Changes to a minibinder against LptC

The starting design was an 87-residue minibinder that laid its third strand alongside a strand of LptC, the periplasmic protein of the LPS export ABC transporter of Gammaproteobacteria. All structures and binding outcomes described here were predicted by computation, not measured.

Target sequence: MFYRTFLVLFLAISFQSWSQEYEIKSEYVEINTRDNQVIYKGDVQFLSEQINFSSNKLVVDQKQEQFSAEGNPINISYIADGQQITGTSMKLELFQNVLSLSGNVQLITGNNKIASDSIVIKLNND

Starting binder sequence: NKEEEKGKELIIVFRFPPGEKELSEEEIEEIVREFREKVEKAIKEGIKYVNVRLEGPILSSSKLNKLVQLLVEAYKEVVEEVEKKKQ

Predicted starting complex, target first:
């Protein structure tokens, strides 16, 4: 019963069954069904309404819907409370609406600069 | 479009030649069709895991995420269909 709706939505709405709409570009993609992961390598770009980042590698855990990125550095741009924040880190994890940055984290918002070994940010739904 | 089989794992490689800049809908459909056929054969022969590798400059295509999603879902559908027929 629910599978008939699933099939119809899958062709048209497979992008909508995820909690957020996004686009990923890279030079290499590996789909690993053993670990339920999709691995992107080479000039990786993640693009969405709330967050954009570029990295050397991105791993998407299909079961938990978790994104893990590595770069030297990762370039990050995100929106929080209606303000655009930009910066860099060496690692990034995105799980639900929680953005975790680590490794020489530097963020800029307006005239303010934040430097840290790690930062956890809760993104807005708005 | 090379295929490599190894024990309990099937490795499928799709390599795109230099110069191609975008995935066409026809290319996506053919890739997904070929993938479904290979996965179905592999699962019926007892292979448990599939590793798909996509390589080449065309992977900057705006349709890359669509292709990846179609391959992930095709794998799930084929596995489910084969398991249904065994019962």

Binder Val50, Val52 and Leu54 made backbone hydrogen bonds with target Thr33, Ile31 and Val29, respectively. Along the same strand, Tyr49 lay against target Arg34, Asn51 hydrogen-bonded to target Glu30, and Arg53 and Glu55 rested on target Tyr28. From the binder's second helix, Leu64 met target Val29, Val68 and Leu71 covered target Ile31, and Tyr75 reached target Thr33. Each step applied changes to the current lead, meaning the best binder up to that point.

Step 1, Ser61Tyr + Leu64Gln + Val72Ile, was predicted to strengthen binding. Where Ser61 had lacked a lasting partner, tyrosine spread across target Glu23, Ile24, Lys25 and Leu47. Gln64 kept leucine's contact with target Val29 and added a hydrogen bond to the target Ile24 backbone. Ile72 settled against target Ile31, and Gly56 extended the strand pairing to target Glu27. Any of these gains could have helped, and all three changes were carried forward.

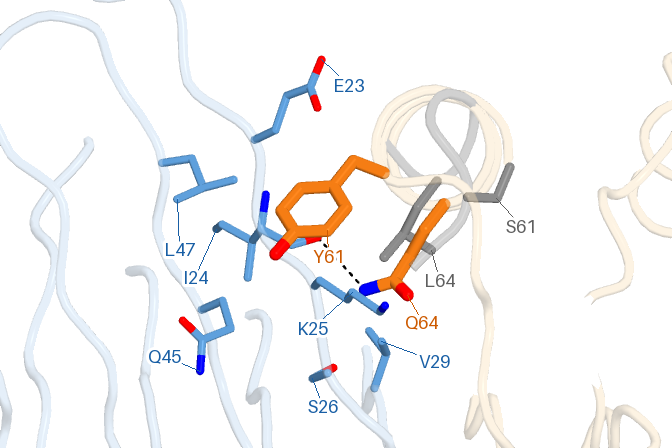
Ser61Tyr and Leu64Gln near target Ile24, Lys25 and Val29, with the old binder laid onto the new pose, old side chains gray, new ones orange and target residues blue. In every panel, a dashed line is a polar contact in that particular model; some don't hold up in repeat predictions, and the text doesn't count them.

Step 2 introduced Gly7Val + Leu59Asp + Gln64Arg, which was predicted to weaken binding. Arg64 added hydrogen bonds to target Ser26, but position 7 lost its backbone bond to target Arg34, Gly56 unpaired from target Glu27, and Tyr61 left target Leu47. Asp59 found no partner. The new bonds apparently did not repay the losses.

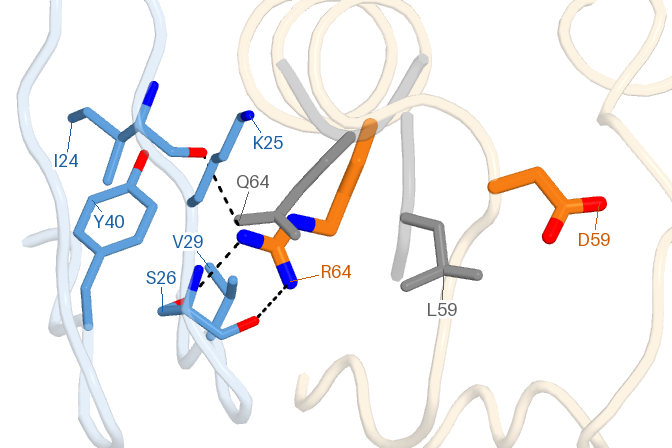
Gln64Arg and Leu59Asp with target Ile24, Lys25, Ser26 and Val29.

In step 3, Arg53Lys + Leu54Tyr + Gln64Val + Tyr75Thr was predicted to weaken binding greatly. The binder could no longer be placed reliably, so its new contacts were unknown. Leu54 and Gln64 had both rested on target Val29. Tyrosine may have crowded that spot, and a valine side chain could not supply glutamine's hydrogen bond.

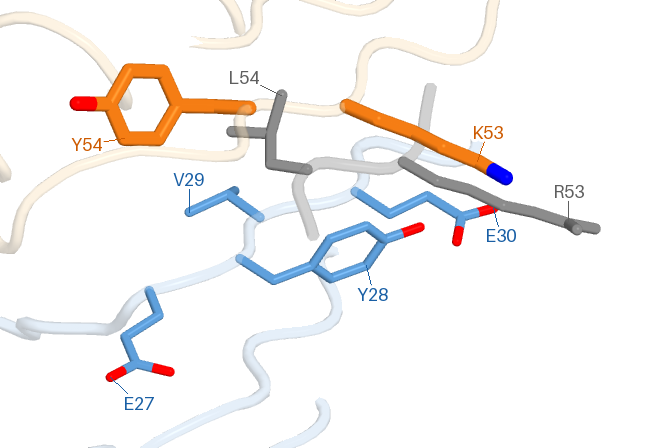
Leu54Tyr and Arg53Lys beside target Tyr28, Val29 and Glu30.

Gly56Asn + Tyr61Trp + Ser62Arg + Gln64Met, step 4, was predicted to weaken binding. Asn56 preserved the pairing with target Glu27, Arg62 only brushed target Glu23, and Trp61 covered much of the tyrosine's patch, trading target Ile24 for Gln45. Met64 stayed on target Val29 but lost the hydrogen bond to target Ile24, a plausible cost of removing the amide.

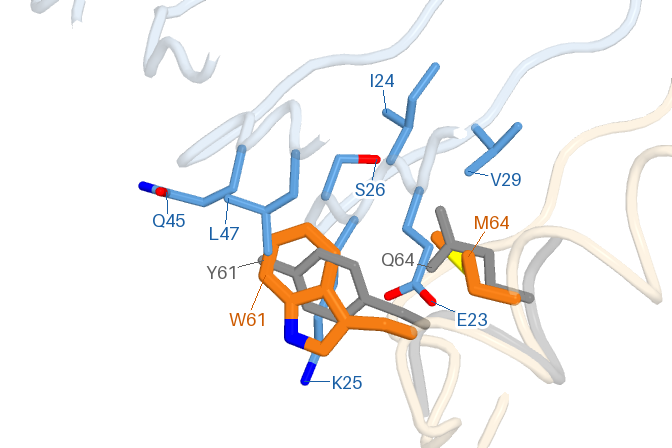
Tyr61Trp and Gln64Met with target Ile24, Val29, Gln45 and Leu47.

For step 5, Gly7Asp + Gly56Asn + Ile72Thr, the prediction was weaker binding. Asp7 formed a salt bridge with target Arg34, but the smaller, more polar Thr72 largely withdrew from target Ile31. The strand contacts also rearranged: Val50 lost its backbone pairing with target Thr33, and Asn51 moved from target Glu30 to Asn32 and Thr33. These losses seemed to outweigh the added charge pair.

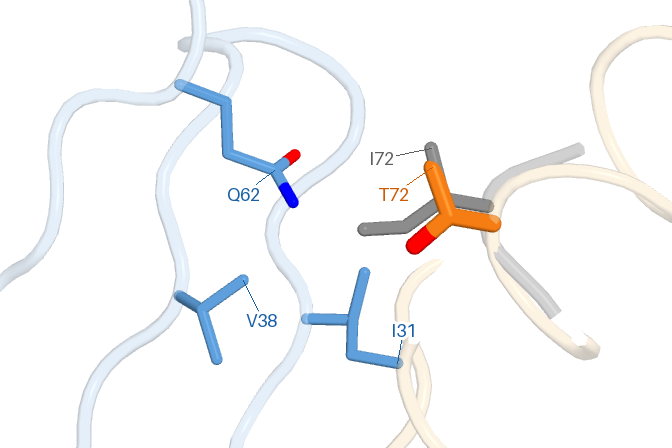
Ile72Thr near target Ile31, Val38 and Gln62.

Step 6 made Lys8Asp + Asn65Thr + Glu73Gln + Lys76Arg and was predicted to strengthen binding. Asp8 replaced a like charge near target Arg34 with a salt bridge. Asn65 had only skimmed the surface, whereas Thr65 lay against target Glu23 and hydrogen-bonded to the target Ile24 backbone, although Tyr61 lost touch with that isoleucine. Gln73 and Arg76 had little or no contact, making the first two changes the likelier contributors. All four entered the current lead.

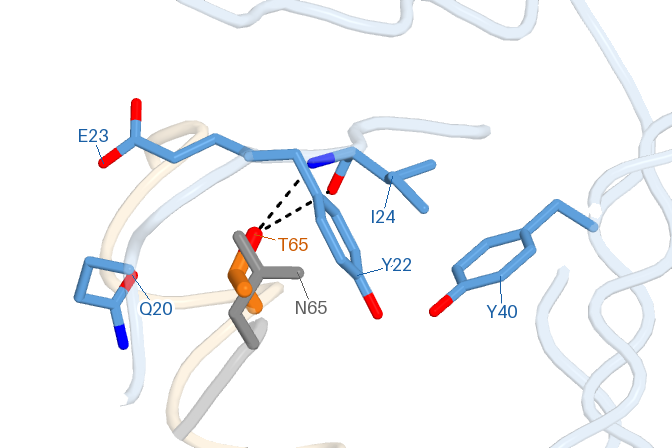
Asn65Thr among target Tyr22, Glu23, Ile24 and Tyr40.

With Glu9Asp + Tyr49Glu + Leu59Phe in step 7, binding was predicted to weaken sharply. No dependable arrangement of the complex emerged. In the current lead, Glu9 had formed a salt bridge with target Arg34, Tyr49 had lain against that arginine, and Leu59 had made a backbone hydrogen bond to target Lys25. An extra acid may have been a poor substitute for the ring, but that change was not tested alone.

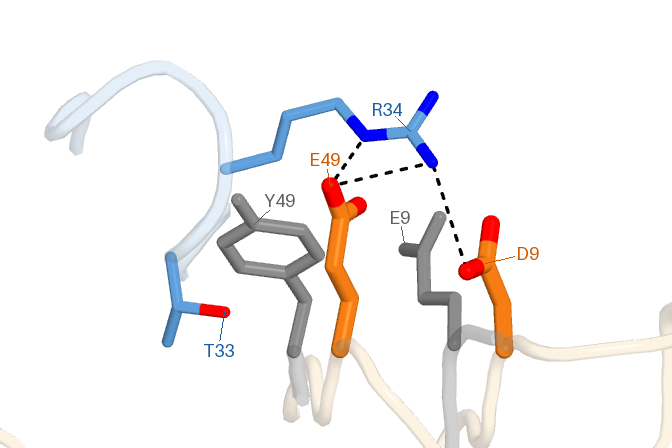
Tyr49Glu and Glu9Asp with target Thr33 and Arg34.

Step 8, Glu5Ile + Val52Ile + Lys85Glu, was predicted to strengthen binding. Ile52 kept valine's backbone pairing and side-chain contact with target Ile31, while positions 5 and 85 had no lasting target contact before or after. The extra carbon may have improved the hydrophobic fit, though the contacts did not explain the gain. The three changes were carried forward together.

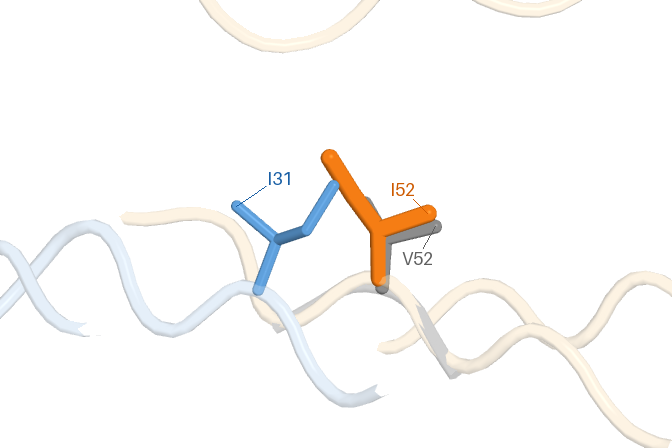
Val52Ile beside target Ile31.

In step 9, Leu54Phe + Glu55Ala + Tyr61Glu was predicted to weaken binding. Phe54 held on to target Val29, but Ala55 no longer reached target Tyr28. Glu61 exchanged the tyrosine's broad coverage for a salt bridge with target Lys25, and the backbone bonds from Gly56 and Leu59 disappeared. This suggested that a local charge pair was worth less than the wider contact it replaced.

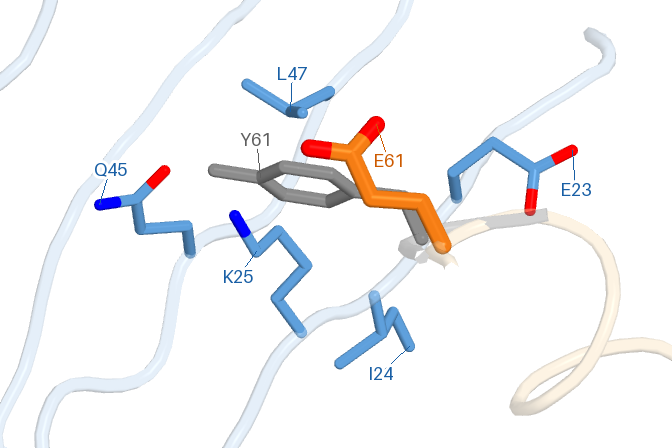
Tyr61Glu with target Glu23, Lys25, Gln45 and Leu47.

Step 10 combined Glu9Tyr + Ile52Val + Ile72Phe + Tyr75Met, and predicted binding weakened greatly. Val52 and Met75 kept their predecessors' partners, and Phe72 reached beyond target Ile31 to Asn36 and Gln62. Tyr9 only grazed the target, and the salt bridge from Asp8 to target Arg34 was lost. That loss or crowding by Phe72 might have contributed, but neither clearly accounted for so large a drop.

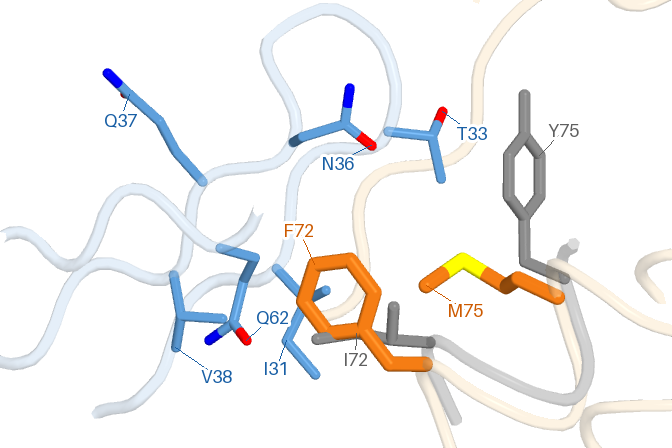
Ile72Phe and Tyr75Met near target Ile31, Thr33, Asn36 and Gln62.

Asp8Phe + Tyr49Trp + Leu54Lys, step 11, was predicted to weaken binding severely. The variant's position on the target was too uncertain to interpret. Phe8 removed the charge that had paired with target Arg34, Trp49 enlarged the ring beside it, and Lys54 put a charge where leucine had met the nonpolar target Val29. Any of these could have been costly.

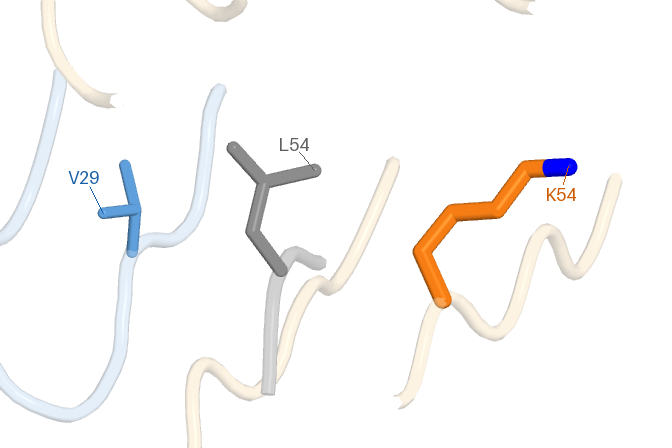
Leu54Lys beside target Val29, with the variant laid onto the earlier design's pose.

For step 12, Asp8Glu + Ile52Leu + Glu55Ile + Leu71Asp, the prediction was much weaker binding. Leu52 and Ile55 retained their strand contacts, but Asp71 left target Ile31, and Glu8 did not keep the salt bridge with target Arg34 despite its charge. The binder shifted, parting Tyr61 from target Glu23 and Lys25. Placing a carboxylate in the hydrophobic cluster was a likely source of the disruption.

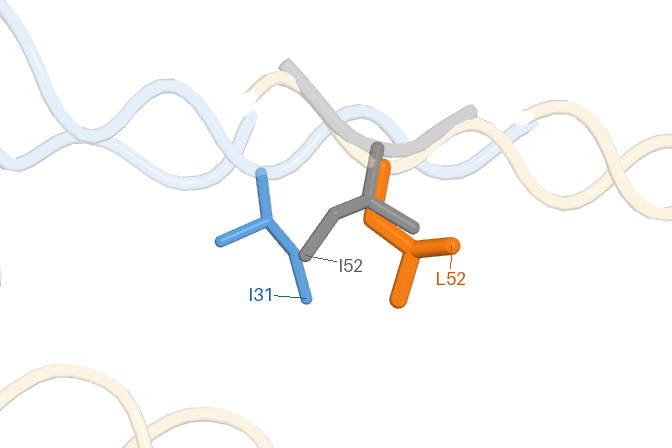
Ile52Leu next to target Ile31.

Step 13, Ile52Trp + Glu55Tyr + Gly56Arg, was predicted to leave binding about the same. The new residues kept the contacts with target Ile31, Tyr28 and Glu27, respectively, and Pro57 came to rest on that glutamate. These positions seemed to tolerate bulk, perhaps because backbone pairing asks for no particular side chain. The current lead stayed as it was.

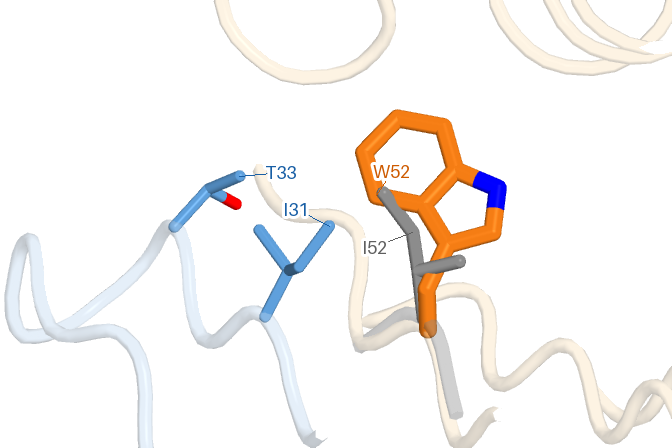
Ile52Trp with target Ile31 and Thr33.

In step 14, Pro57Phe + Gln64Glu + Ile72Thr + Tyr75Gln was predicted to weaken binding greatly. Gln64 by then lay against target Lys25 and hydrogen-bonded to target Ser26, and Glu64 preserved those contacts. Phe57 remained peripheral and Gln75 stayed on target Thr33. The clearest loss was at Thr72, which gave up target Ile31 for a hydrogen bond with target Gln62. As in step 5, thinner hydrophobic cover may have mattered.

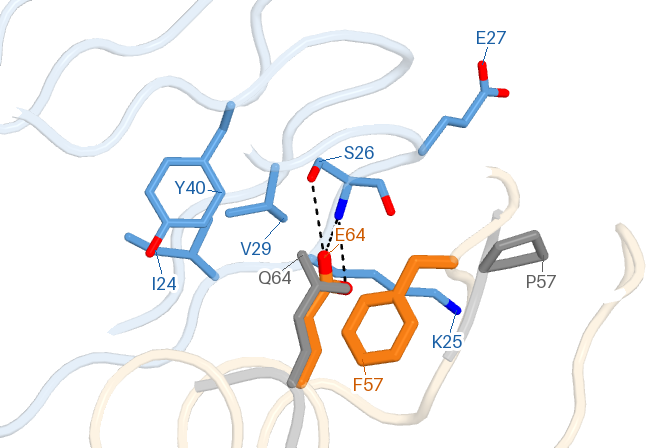
Gln64Glu and Pro57Phe near target Lys25, Ser26, Glu27 and Val29.

With Val50Trp + Leu54Val + Gln64Ser in step 15, binding was predicted to weaken sharply. The modelled complex was unreliable, leaving only the old contacts as a guide. Tryptophan may have been too large where Val50 had paired with target Thr33, while the shorter Val54 and Ser64 may have fallen short of target Val29 and Ser26.

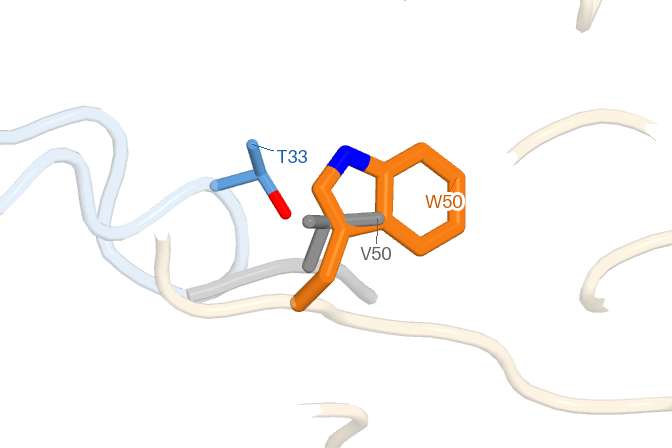
Val50Trp beside target Thr33, with the variant laid onto the earlier design's pose.

Step 16 introduced Tyr49Phe + Tyr61His + Gln64Phe, which was predicted to weaken binding. Phe49 still lay on target Arg34, so that contact did not require the hydroxyl. His61, however, surrendered nearly all of the tyrosine's patch, and Thr65 slipped off target Glu23. Phe64 met target Val29 but lost the hydrogen bonds to target Ser26. The helix changes therefore looked the more costly.

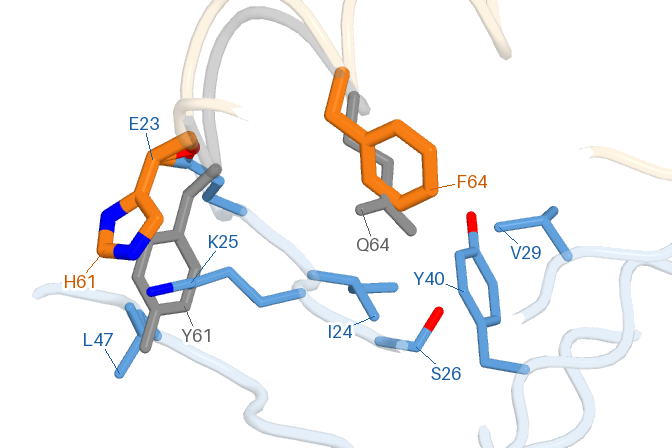
Tyr61His and Gln64Phe with target Glu23, Lys25, Ser26 and Val29.

Glu3Val + Tyr61Arg + Thr65Asn, step 17, was predicted to weaken binding. Position 3 stayed out of the interface. Arg61 held target Glu23 and Lys25 but not Gln45 or Leu47, and Asn65 lost threonine's bond to the target Ile24 backbone. Bonds from Leu59 to target Lys25 and from Gln64 to the target Ser26 backbone also went, suggesting that these neighboring contacts supported one another.

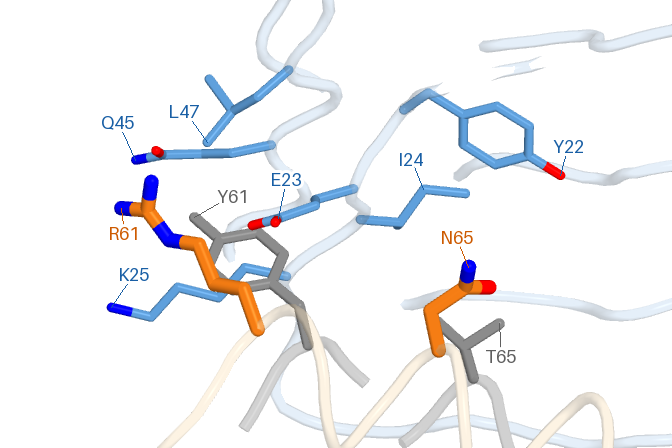
Tyr61Arg and Thr65Asn among target Glu23, Ile24, Lys25 and Leu47.

For step 18, Leu59Val + Val68Ala + Gln69Arg + Arg76Ile, the prediction was far weaker binding. Val68 had rested on target Ile31 and Val38, whereas alanine scarcely reached the former and probably left a hydrophobic gap. Val59 lost the backbone bond to target Lys25, and Gln64 and Thr65 lost packing contacts. Arg69 and Ile76 offered little in return.

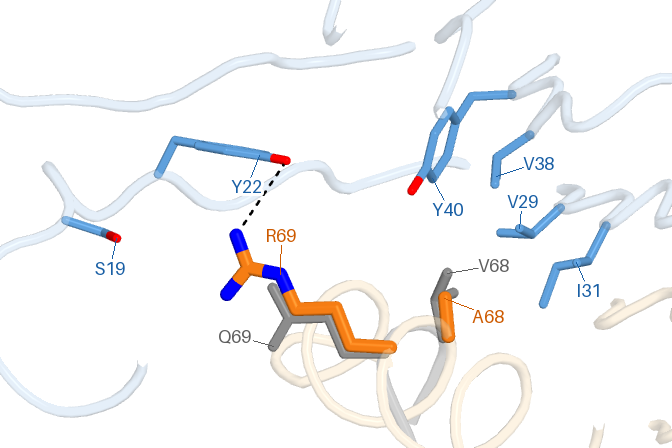
Val68Ala and Gln69Arg near target Tyr22, Ile31 and Val38.

Step 19, Asp8Tyr + Tyr61Val + Thr65Asp, was predicted to weaken binding greatly. Tyr8 lost the salt bridge with target Arg34, Val61 no longer reached target Gln45 or Leu47, and Asp65 lost the hydrogen bond to target Ile24. Leu59 and Gln64 also shed bonds. Loosening both ends of the interface at once may explain the size of the drop.

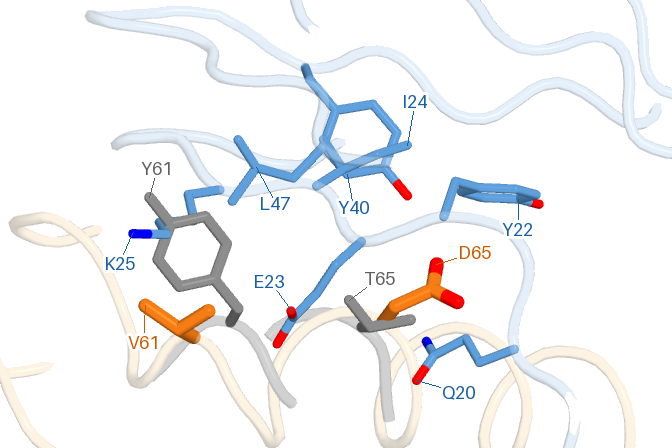
Tyr61Val and Thr65Asp with target Tyr22, Glu23, Ile24 and Lys25.

The best design overall was the one made in step 8, which carried the changes from steps 1, 6 and 8. It was predicted to bind far more strongly than the starting design, and its interface was modelled with confidence.

Final binder sequence: NKEEIKGDELIIVFRFPPGEKELSEEEIEEIVREFREKVEKAIKEGIKYVNIRLEGPILSYSKQTKLVQLLIQAYREVVEEVEKEKQ

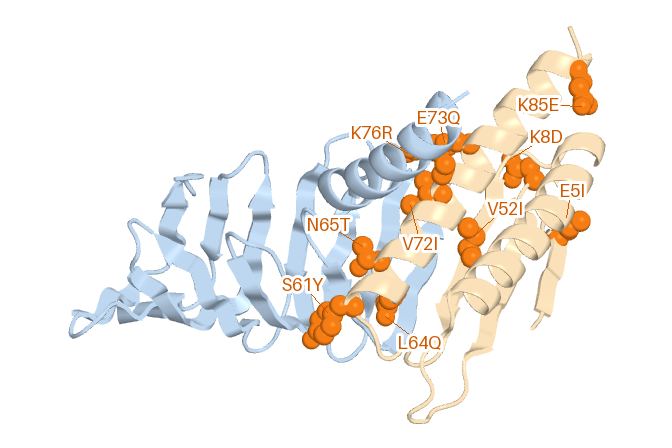
The whole final complex, with the target pale blue, the binder pale orange and side chains that differ from the start as orange spheres.

Taken together, the predictions favored a binder that paired its backbone with the target strand from Glu27 to Thr33, through binder positions 50, 52, 54 and 56. Moderately sized hydrophobic residues suited positions 50 and 54, while 52, 55 and 56 accepted larger side chains without clear benefit. On the helix, they favored aliphatic Val68, Leu71 and Ile72 around target Ile31, with Tyr75 over target Thr33. At one end, the preferred arrangement was Tyr61 across target Glu23, Lys25, Gln45 and Leu47, with the neutral polar Gln64 and Thr65 bonding to the target backbone at Ser26 and Ile24. At the other, it was a short acid at binder position 8 and an aromatic ring at 49, both meeting target Arg34.

Because changes always came in groups, each individual preference remained an inference. With that caution, the predictions favored keeping binder Leu54, Tyr61 and Gln64, whose replacements appeared only in poorer variants. They also favored avoiding small, polar or charged side chains in the cluster around target Ile31, and avoiding new salt bridges gained at the expense of backbone pairing or broad packing.